Q: The target is a coiled coil domain-containing protein from Methylobacter, with this sequence: MKQREVYEHKLQTQLDEWNAAIDQLKVRADQAEADAKVEYDKHIDELRQKQQIALSKLEELRQAGDEAWENLKADVEAASNSLGESVNLATARFK

The starting design is an 80-residue minibinder: DIALFKAAKAISEALQQGKAPTLELRKKMVGEISALVLRLKDGFKRKFLVVNLEYLADKAKDPEYKKAVEDAIAKVKASS

Computed backbone of the complex, before any changes:
């Protein structure tokens, strides 16, 4: 496995973990009373938008030539970290 | 895989932007996405498009459309 492929796999694993956390928040939202469900759904929508951004940047990184790859790496890391922070805050908020 | 992915992604984006004015067109477009995704061999591209479909399901207001999107998700996940 190439060094790029190892690093990209690590990023995919991180995004998979956050996807699982978002799925758990959706389960909680589906079980919530109507007013709490509205708040859950708002936060889940925001997380899904960040998730789509991070996945799009990772796909771009995966298709990039070697020169562009180094420049895109930081962008993907930033998007992944932003999603992870938001997931953690949402999870803590809706215990 | 790239051409299949780009086509499926473009169709999903058109649905997100509300560019399909009828229920029948929306259902047809969802079917087209799932057919393209089923032909993809790359696991990441499949996962990406599943997330797009999940977003469509979350935003769907019409129950028949929502069911069609959920059925497409299940079909793609079962084929992996």
């Amino acid at each position: 496995m190439k060094q790029r492929e190892v690093y990209e796999h690590k990023l995919q694993t991180q995004l998979d973990e956050w996807n699982a956390a978002i799925d758990q928040l959706k389960v909680r939202a589906d079980q919530a009373e109507a007013d709490a469900k509205v708040e859950y759904d708002k936060h889940i929508d925001e997380l899904r938008q960040k998730q789509q951004i991070a996945l799009s940047k990772l796909e771009e990184l995966r298709q990039a030539g070697d020169e562009a790859w180094e420049n895109l790496k930081a962008d993907v890391e930033a998007a992944s970290n932003s999603l992870g922070e938001s997931v953690n805050l949402a999870t803590a908020r809706f215990k | 895989d790239i051409a299949l992915f780009k086509a499926a992604k473009a169709i999903s984006e058109a649905l997100q932007q509300g560019k399909a004015p009828t229920l029948e067109l929306r259902k047809k477009m969802v079917g087209e996405i799932s057919a393209l995704v089923l032909r993809l061999k790359d696991g990441f591209k499949r996962k990406f498009l599943v997330v797009n479909l999940e977003y469509l399901a979350d935003k769907a207001k019409d129950p028949e459309y929502k069911k069609a999107v959920e059925d497409a998700i299940a079909k793609v996940k079962a084929s992996s």

A: Nothing here is measured, as all structures and effects on binding are computed predictions.

Q: How would Phe5Gln in the binder change the interaction with the target?

A: It is predicted to weaken it greatly. Phe5, in the binder's first helix, rests against target Glu59, and with glutamine there the complex cannot be modelled reliably. A flexible, polar side chain may be a poor substitute for the ring's broad surface. The starting design stays.

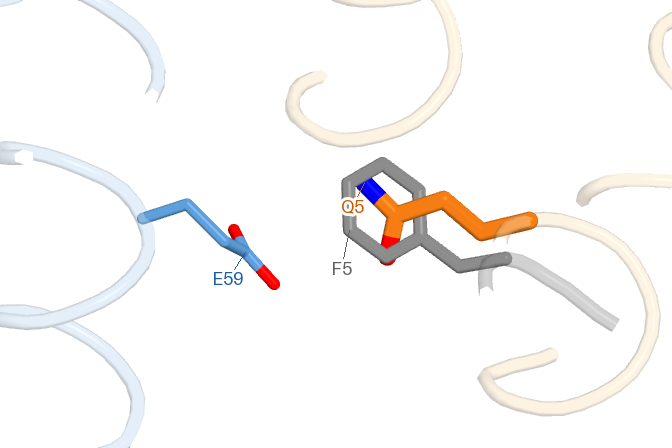
Phe5Gln is shown near target Glu59, with the old side chain gray, the new one orange and the target's residues blue. In every panel, a dashed line is a polar contact in that particular model; the text goes by what most predictions agree on, which may be fewer bonds.

Q: Is Asp42Trp + Val51Phe + Asp58Lys good or bad news for binding?

A: Very bad news, by prediction. In the starting binder, loop residue Asp42 forms a salt bridge with target Arg62. On the binder's third helix, Val51 meets target Gln51 and Leu55, while Asp58 pairs with target Lys26 and Arg48. The mutant removes both negative charges and adds bulk, but it has no dependable pose, and no single mutation can be blamed.

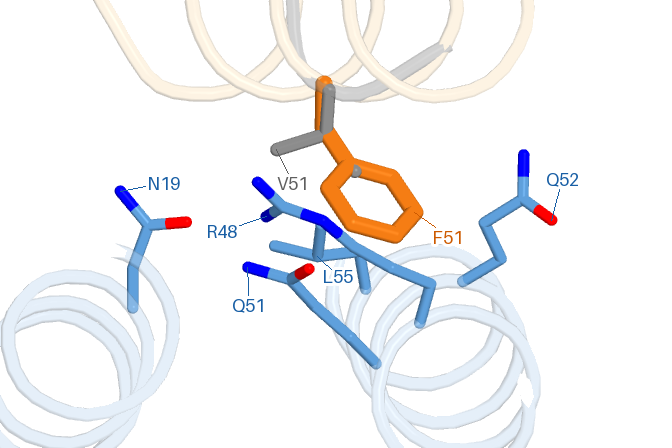
Val51Phe is laid onto the earlier design's pose, near target Gln51, Gln52 and Leu55.

Q: Would the Asn52Tyr mutant be preferred over the best design so far?

A: No, the starting design is expected to bind far better. Binder Asn52, in the third helix, hydrogen-bonds to target Gln52. The much larger tyrosine may not fit the same space, though the mutant's placement is too uncertain to confirm that.

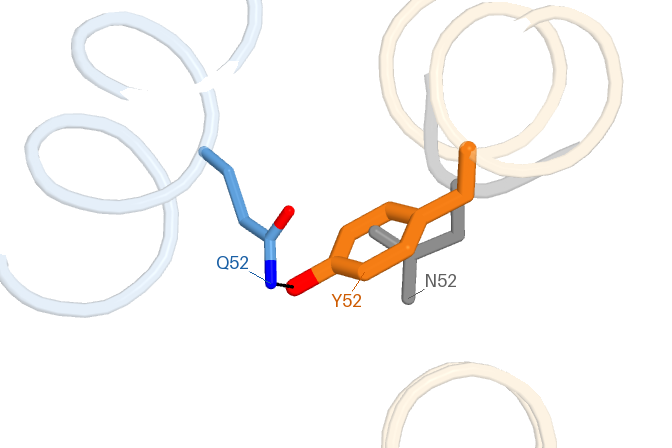
Asn52Tyr is shown beside target Gln52.

Q: How is the thermodynamic favourability of binding affected by Ile2Tyr + Val51Ser + Asp58Gln?

A: It is computed to fall sharply, leaving no trustworthy pose. Ile2, in the binder's first helix, only grazes target Gln63. Serine at binder position 51 offers less nonpolar surface to target Leu55, and glutamine at 58 cannot form salt bridges with target Lys26 and Arg48. Any of these mutations could contribute.

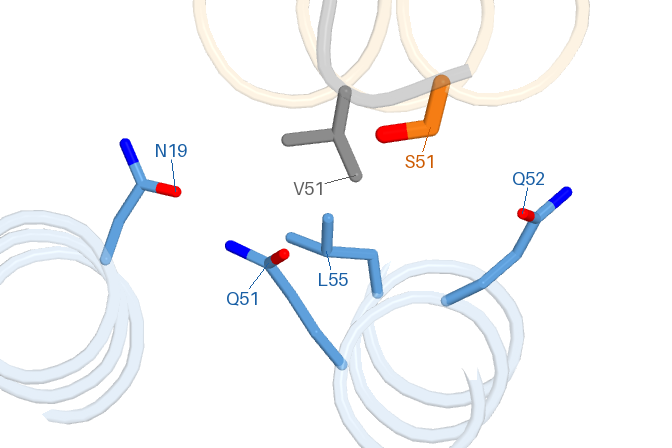
Val51Ser is shown with target Asn19, Gln51, Gln52 and Leu55.

Q: Next is Lys47Glu. Should I worry about binding?

A: Yes, it is predicted to worsen severely. Lys47, on the binder's third helix, makes a salt bridge with target Asp16. Glutamate would presumably turn that attraction into repulsion, and no convincing bound arrangement emerges.

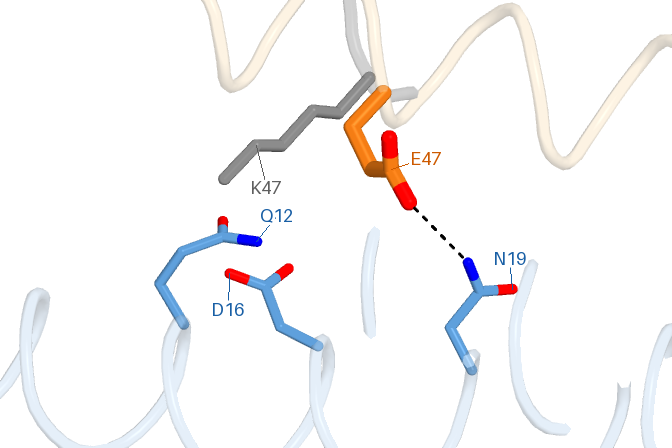
Lys47Glu is shown with target Gln12, Asp16 and Asn19.

Q: What would Gln16Arg do to the interaction?

A: It would weaken it, according to the prediction. Gln16, in the binder's first helix, makes only glancing contact with target Gln52. Arginine is longer and charged, but the mutant cannot be placed with confidence, and so faint a contact does not explain the loss.

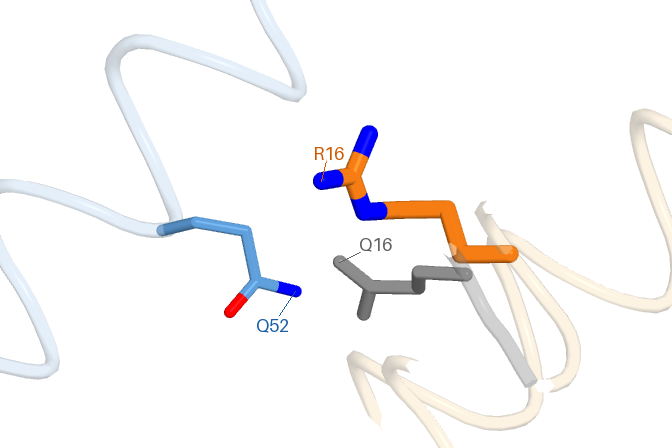
Gln16Arg is shown near target Gln52.

Q: What kind of news is Phe5Tyr for binding?

A: Very bad news in this design, with predicted binding far weaker. Tyrosine keeps the ring that lies against target Glu59 and adds just a hydroxyl, yet the pose becomes uncertain. The contacts offer no clear reason.

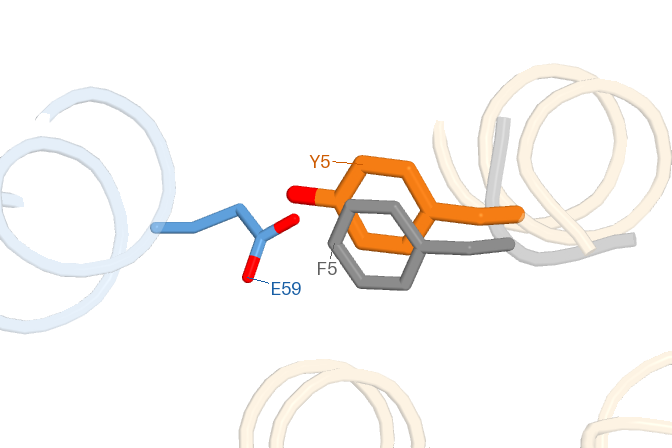
Phe5Tyr is shown beside target Glu59.

Q: Would Val51Thr be preferred over the best design so far for engaging the target?

A: No, the starting design is modelled as binding better. Threonine is about valine's size but swaps a methyl for a hydroxyl. The patch at target Gln51 and Leu55 may therefore prefer a nonpolar partner, although there is no reliable mutant pose to show it.

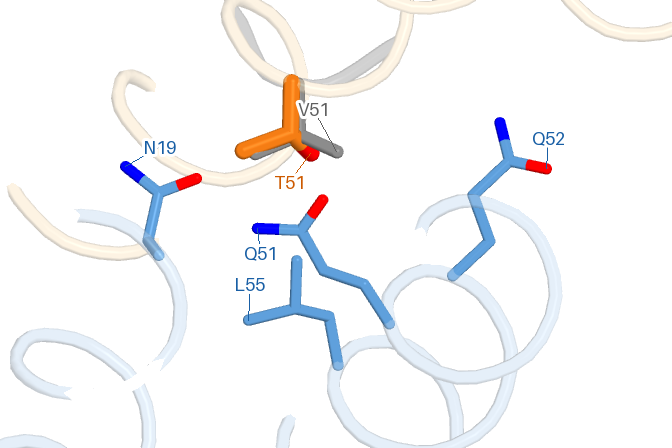
Val51Thr is shown with target Asn19, Gln51, Gln52 and Leu55.

Q: How does Phe5Leu + Phe44Arg + Glu54Lys affect the favourability of binding?

A: It drops steeply in the prediction, and the pose is unresolved. Phe44, on the binder's third helix, sits among target Gln12, Leu55, Leu58, Glu59 and Arg62, so arginine would bring a charge against the leucines. Lysine at binder position 54 would forfeit a salt bridge with target Arg48, and binder position 5 loses its ring. These effects cannot be separated here.

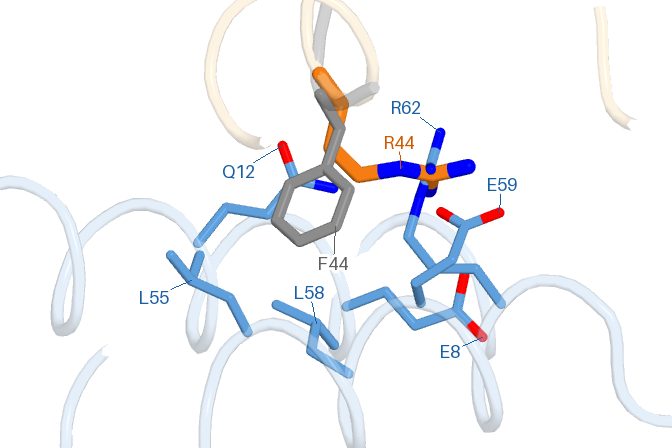
Phe44Arg is laid onto the earlier design's pose, among target Gln12, Leu55, Leu58, Glu59 and Arg62.

Q: Should Lys45Arg worry me?

A: No, it is expected to enhance binding, and this mutant becomes the best design so far. Like lysine, arginine at this third-helix position lies against target Glu59 and forms a salt bridge with it, close to the like charge of target Arg62. Its broader charged group may pair more effectively. Binder Asp42 also no longer sits close to target Glu59, which may ease repulsion.

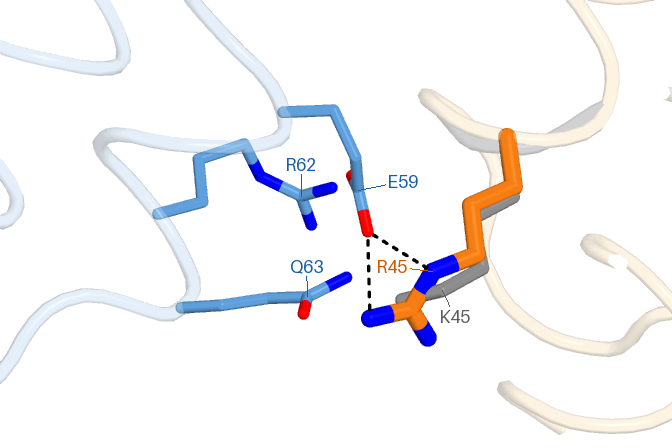
Lys45Arg is shown with target Glu59, Arg62 and Gln63.

Q: How would adding Glu54Thr change the interaction?

A: It is predicted to strengthen it, so it is carried forward with Arg45. Glu54, on the binder's third helix, pairs with target Arg48 but also lies near the negative target Asp23. Threonine merely brushes that arginine, and binder Asp58 loses its salt bridge with target Lys26. Relief from repulsion plausibly outweighs the lost pairings.

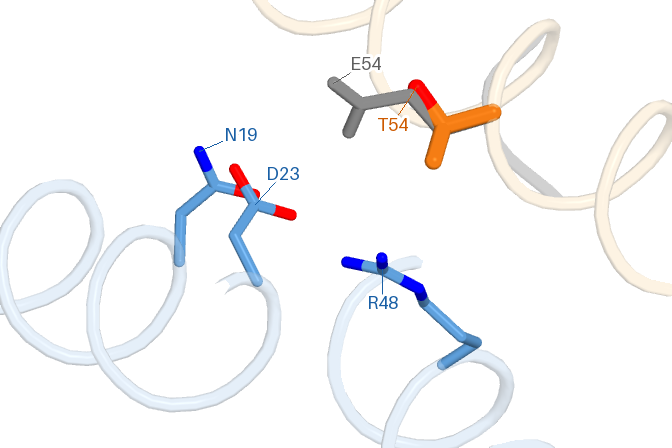
Glu54Thr is shown with target Asn19, Asp23 and Arg48.

Q: Is Phe5Leu, as the only new mutation, good or bad news?

A: Bad news for predicted binding, so Phe5 stays. Leucine still contacts target Glu59, binder Lys9 gains a hydrogen bond to target Ser56, and binder Tyr55 gains contact with target Gln49. These additions apparently do not make up for the flat aromatic surface.

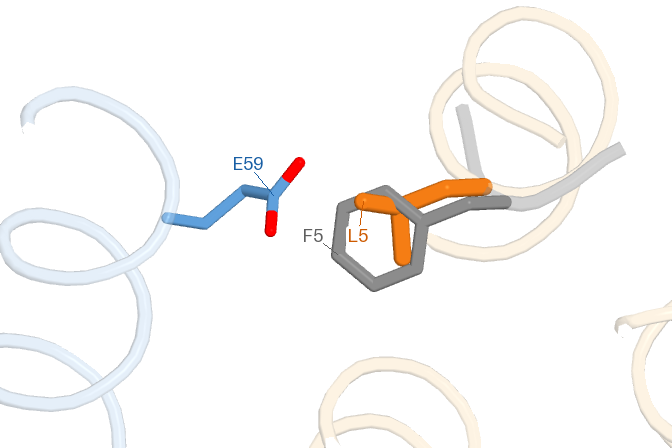
Phe5Leu is shown beside target Glu59.

Q: Would the Ser80Asn mutant be preferred over the best design so far?

A: No, their computed binding is about the same, and Ser80 stays. Neither side chain at the binder's last position makes lasting contact with the target. A contact between binder Ile2 and target Gln63 disappears at no evident cost.

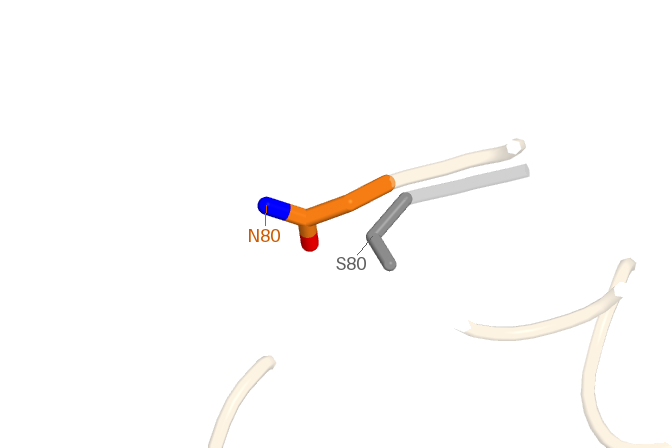
Ser80Asn is shown with no target residue close enough to draw.

Q: What happens to the thermodynamic favourability of binding with Phe44Gln?

A: It is predicted to go down a long way, with no credible pose remaining. Here the loss of the binder's Phe44 ring is isolated. Polar glutamine probably cannot cover target Leu55 and Leu58 as phenylalanine does, which also fits the earlier mutant containing Phe44Arg.

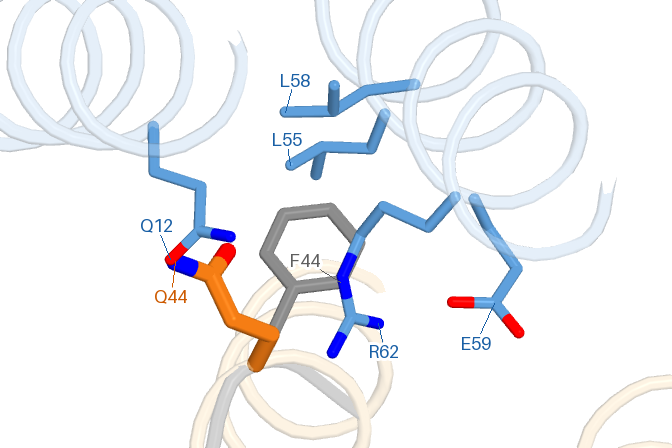
Phe44Gln is laid onto the earlier design's pose, among target Gln12, Leu55, Leu58, Glu59 and Arg62.

Q: With Lys47Arg + Phe48Leu + Val51Glu, should I be concerned about binding?

A: Yes, it is modelled as much worse, and the mutant's placement is uncertain. Arginine keeps the charge that pairs with target Asp16. Leucine, however, removes a third-helix ring lying across target Leu55, Ser56 and Glu59, and glutamate puts a charge beside target Leu55. Disrupted nonpolar packing is a likely cause, but each mutation's share is unknown.

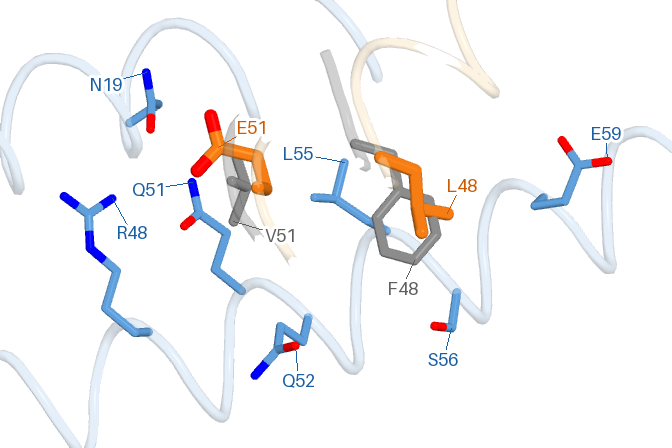
Val51Glu and Phe48Leu are shown near target Gln51, Leu55, Ser56 and Glu59.

Q: How would Ala7Lys + Ile33Leu + Leu40Ile alter the interaction?

A: They are predicted to strengthen it, and all three join the best design so far. They sit in the binder's first helix, second helix and a loop, respectively, with no persistent target contact before or after. Elsewhere, binder Tyr55 gains contact with target Gln49, while binder Ile2 loses its packing against target Gln63. The helices may settle differently, but the contacts do not establish a cause or single out a mutation.

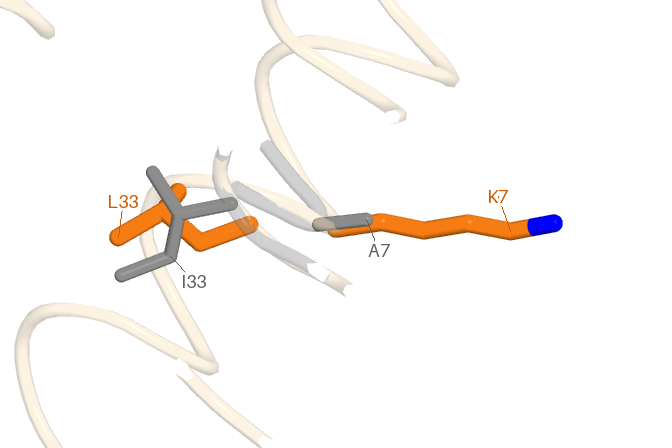
Ala7Lys and Ile33Leu are shown with no target residue near enough to draw.

Q: Is Thr22Ser good or bad news for binding?

A: Neither, as predicted binding hardly changes, and Thr22 stays. This binder loop position has no steady contact with the target in either form, so the methyl group seems to matter little.

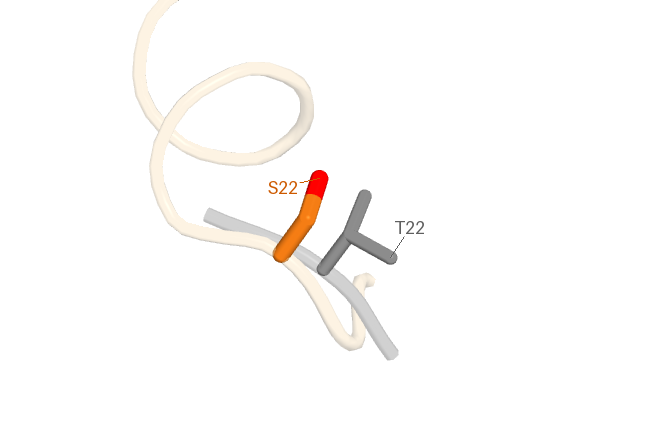
Thr22Ser is shown with no target residue within drawing range.

Q: Would Phe5Tyr, made at this stage, be preferred over the best design so far?

A: No, they are expected to bind about equally, so Phe5 stays. Either ring rests against target Glu59. The same mutation is very costly in the starting design, which suggests that the accumulated changes make the interface more tolerant.

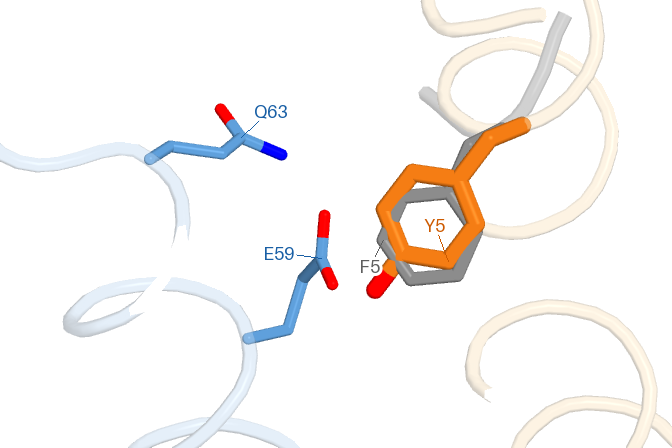
Phe5Tyr is shown with target Glu59 and Gln63.

Q: Which design is best overall?

A: The one carrying Ala7Lys + Ile33Leu + Leu40Ile + Lys45Arg + Glu54Thr, which has a confidently modelled interface and is predicted to bind far better than the start. Its sequence is: DIALFKKAKAISEALQQGKAPTLELRKKMVGELSALVLRIKDGFRRKFLVVNLTYLADKAKDPEYKKAVEDAIAKVKASS

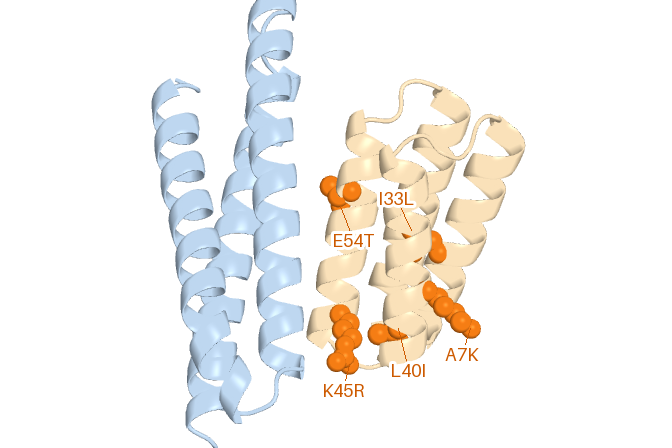
The whole final complex is shown with the target pale blue, the binder pale orange and the side chains that differ from the start as orange spheres.

Q: What does this target want from a binder?

A: The predictions favor a nonpolar centre on the binder's third helix, with Phe44, Phe48 and Val51 gathered around target Leu55. Single mutations support a large hydrophobic ring at 44 and a small nonpolar side chain at 51, while the case for Phe48 is less direct. Binder position 5 does best with an aromatic ring against target Glu59, with tyrosine tolerated in the improved design.

Around that centre, they favor complementary charges: binder Asp42 with target Arg62, binder Arg45 with target Glu59, binder Lys47 with target Asp16, binder Asp58 with target Arg48, and binder Lys59 with target Asp45. At binder position 54, which faces both charges, neutral threonine beats glutamate. Binder Tyr55 adds packing and a hydrogen bond to target Asp45, and binder Gln16 hydrogen-bonds to target Gln52. Changes away from the interface can help too.

The predictions argue against polar replacements at binder positions 44 and 51, losing the ring at 5, reversing the charge at 47, and putting bulkier residues such as arginine at 16 or tyrosine at 52.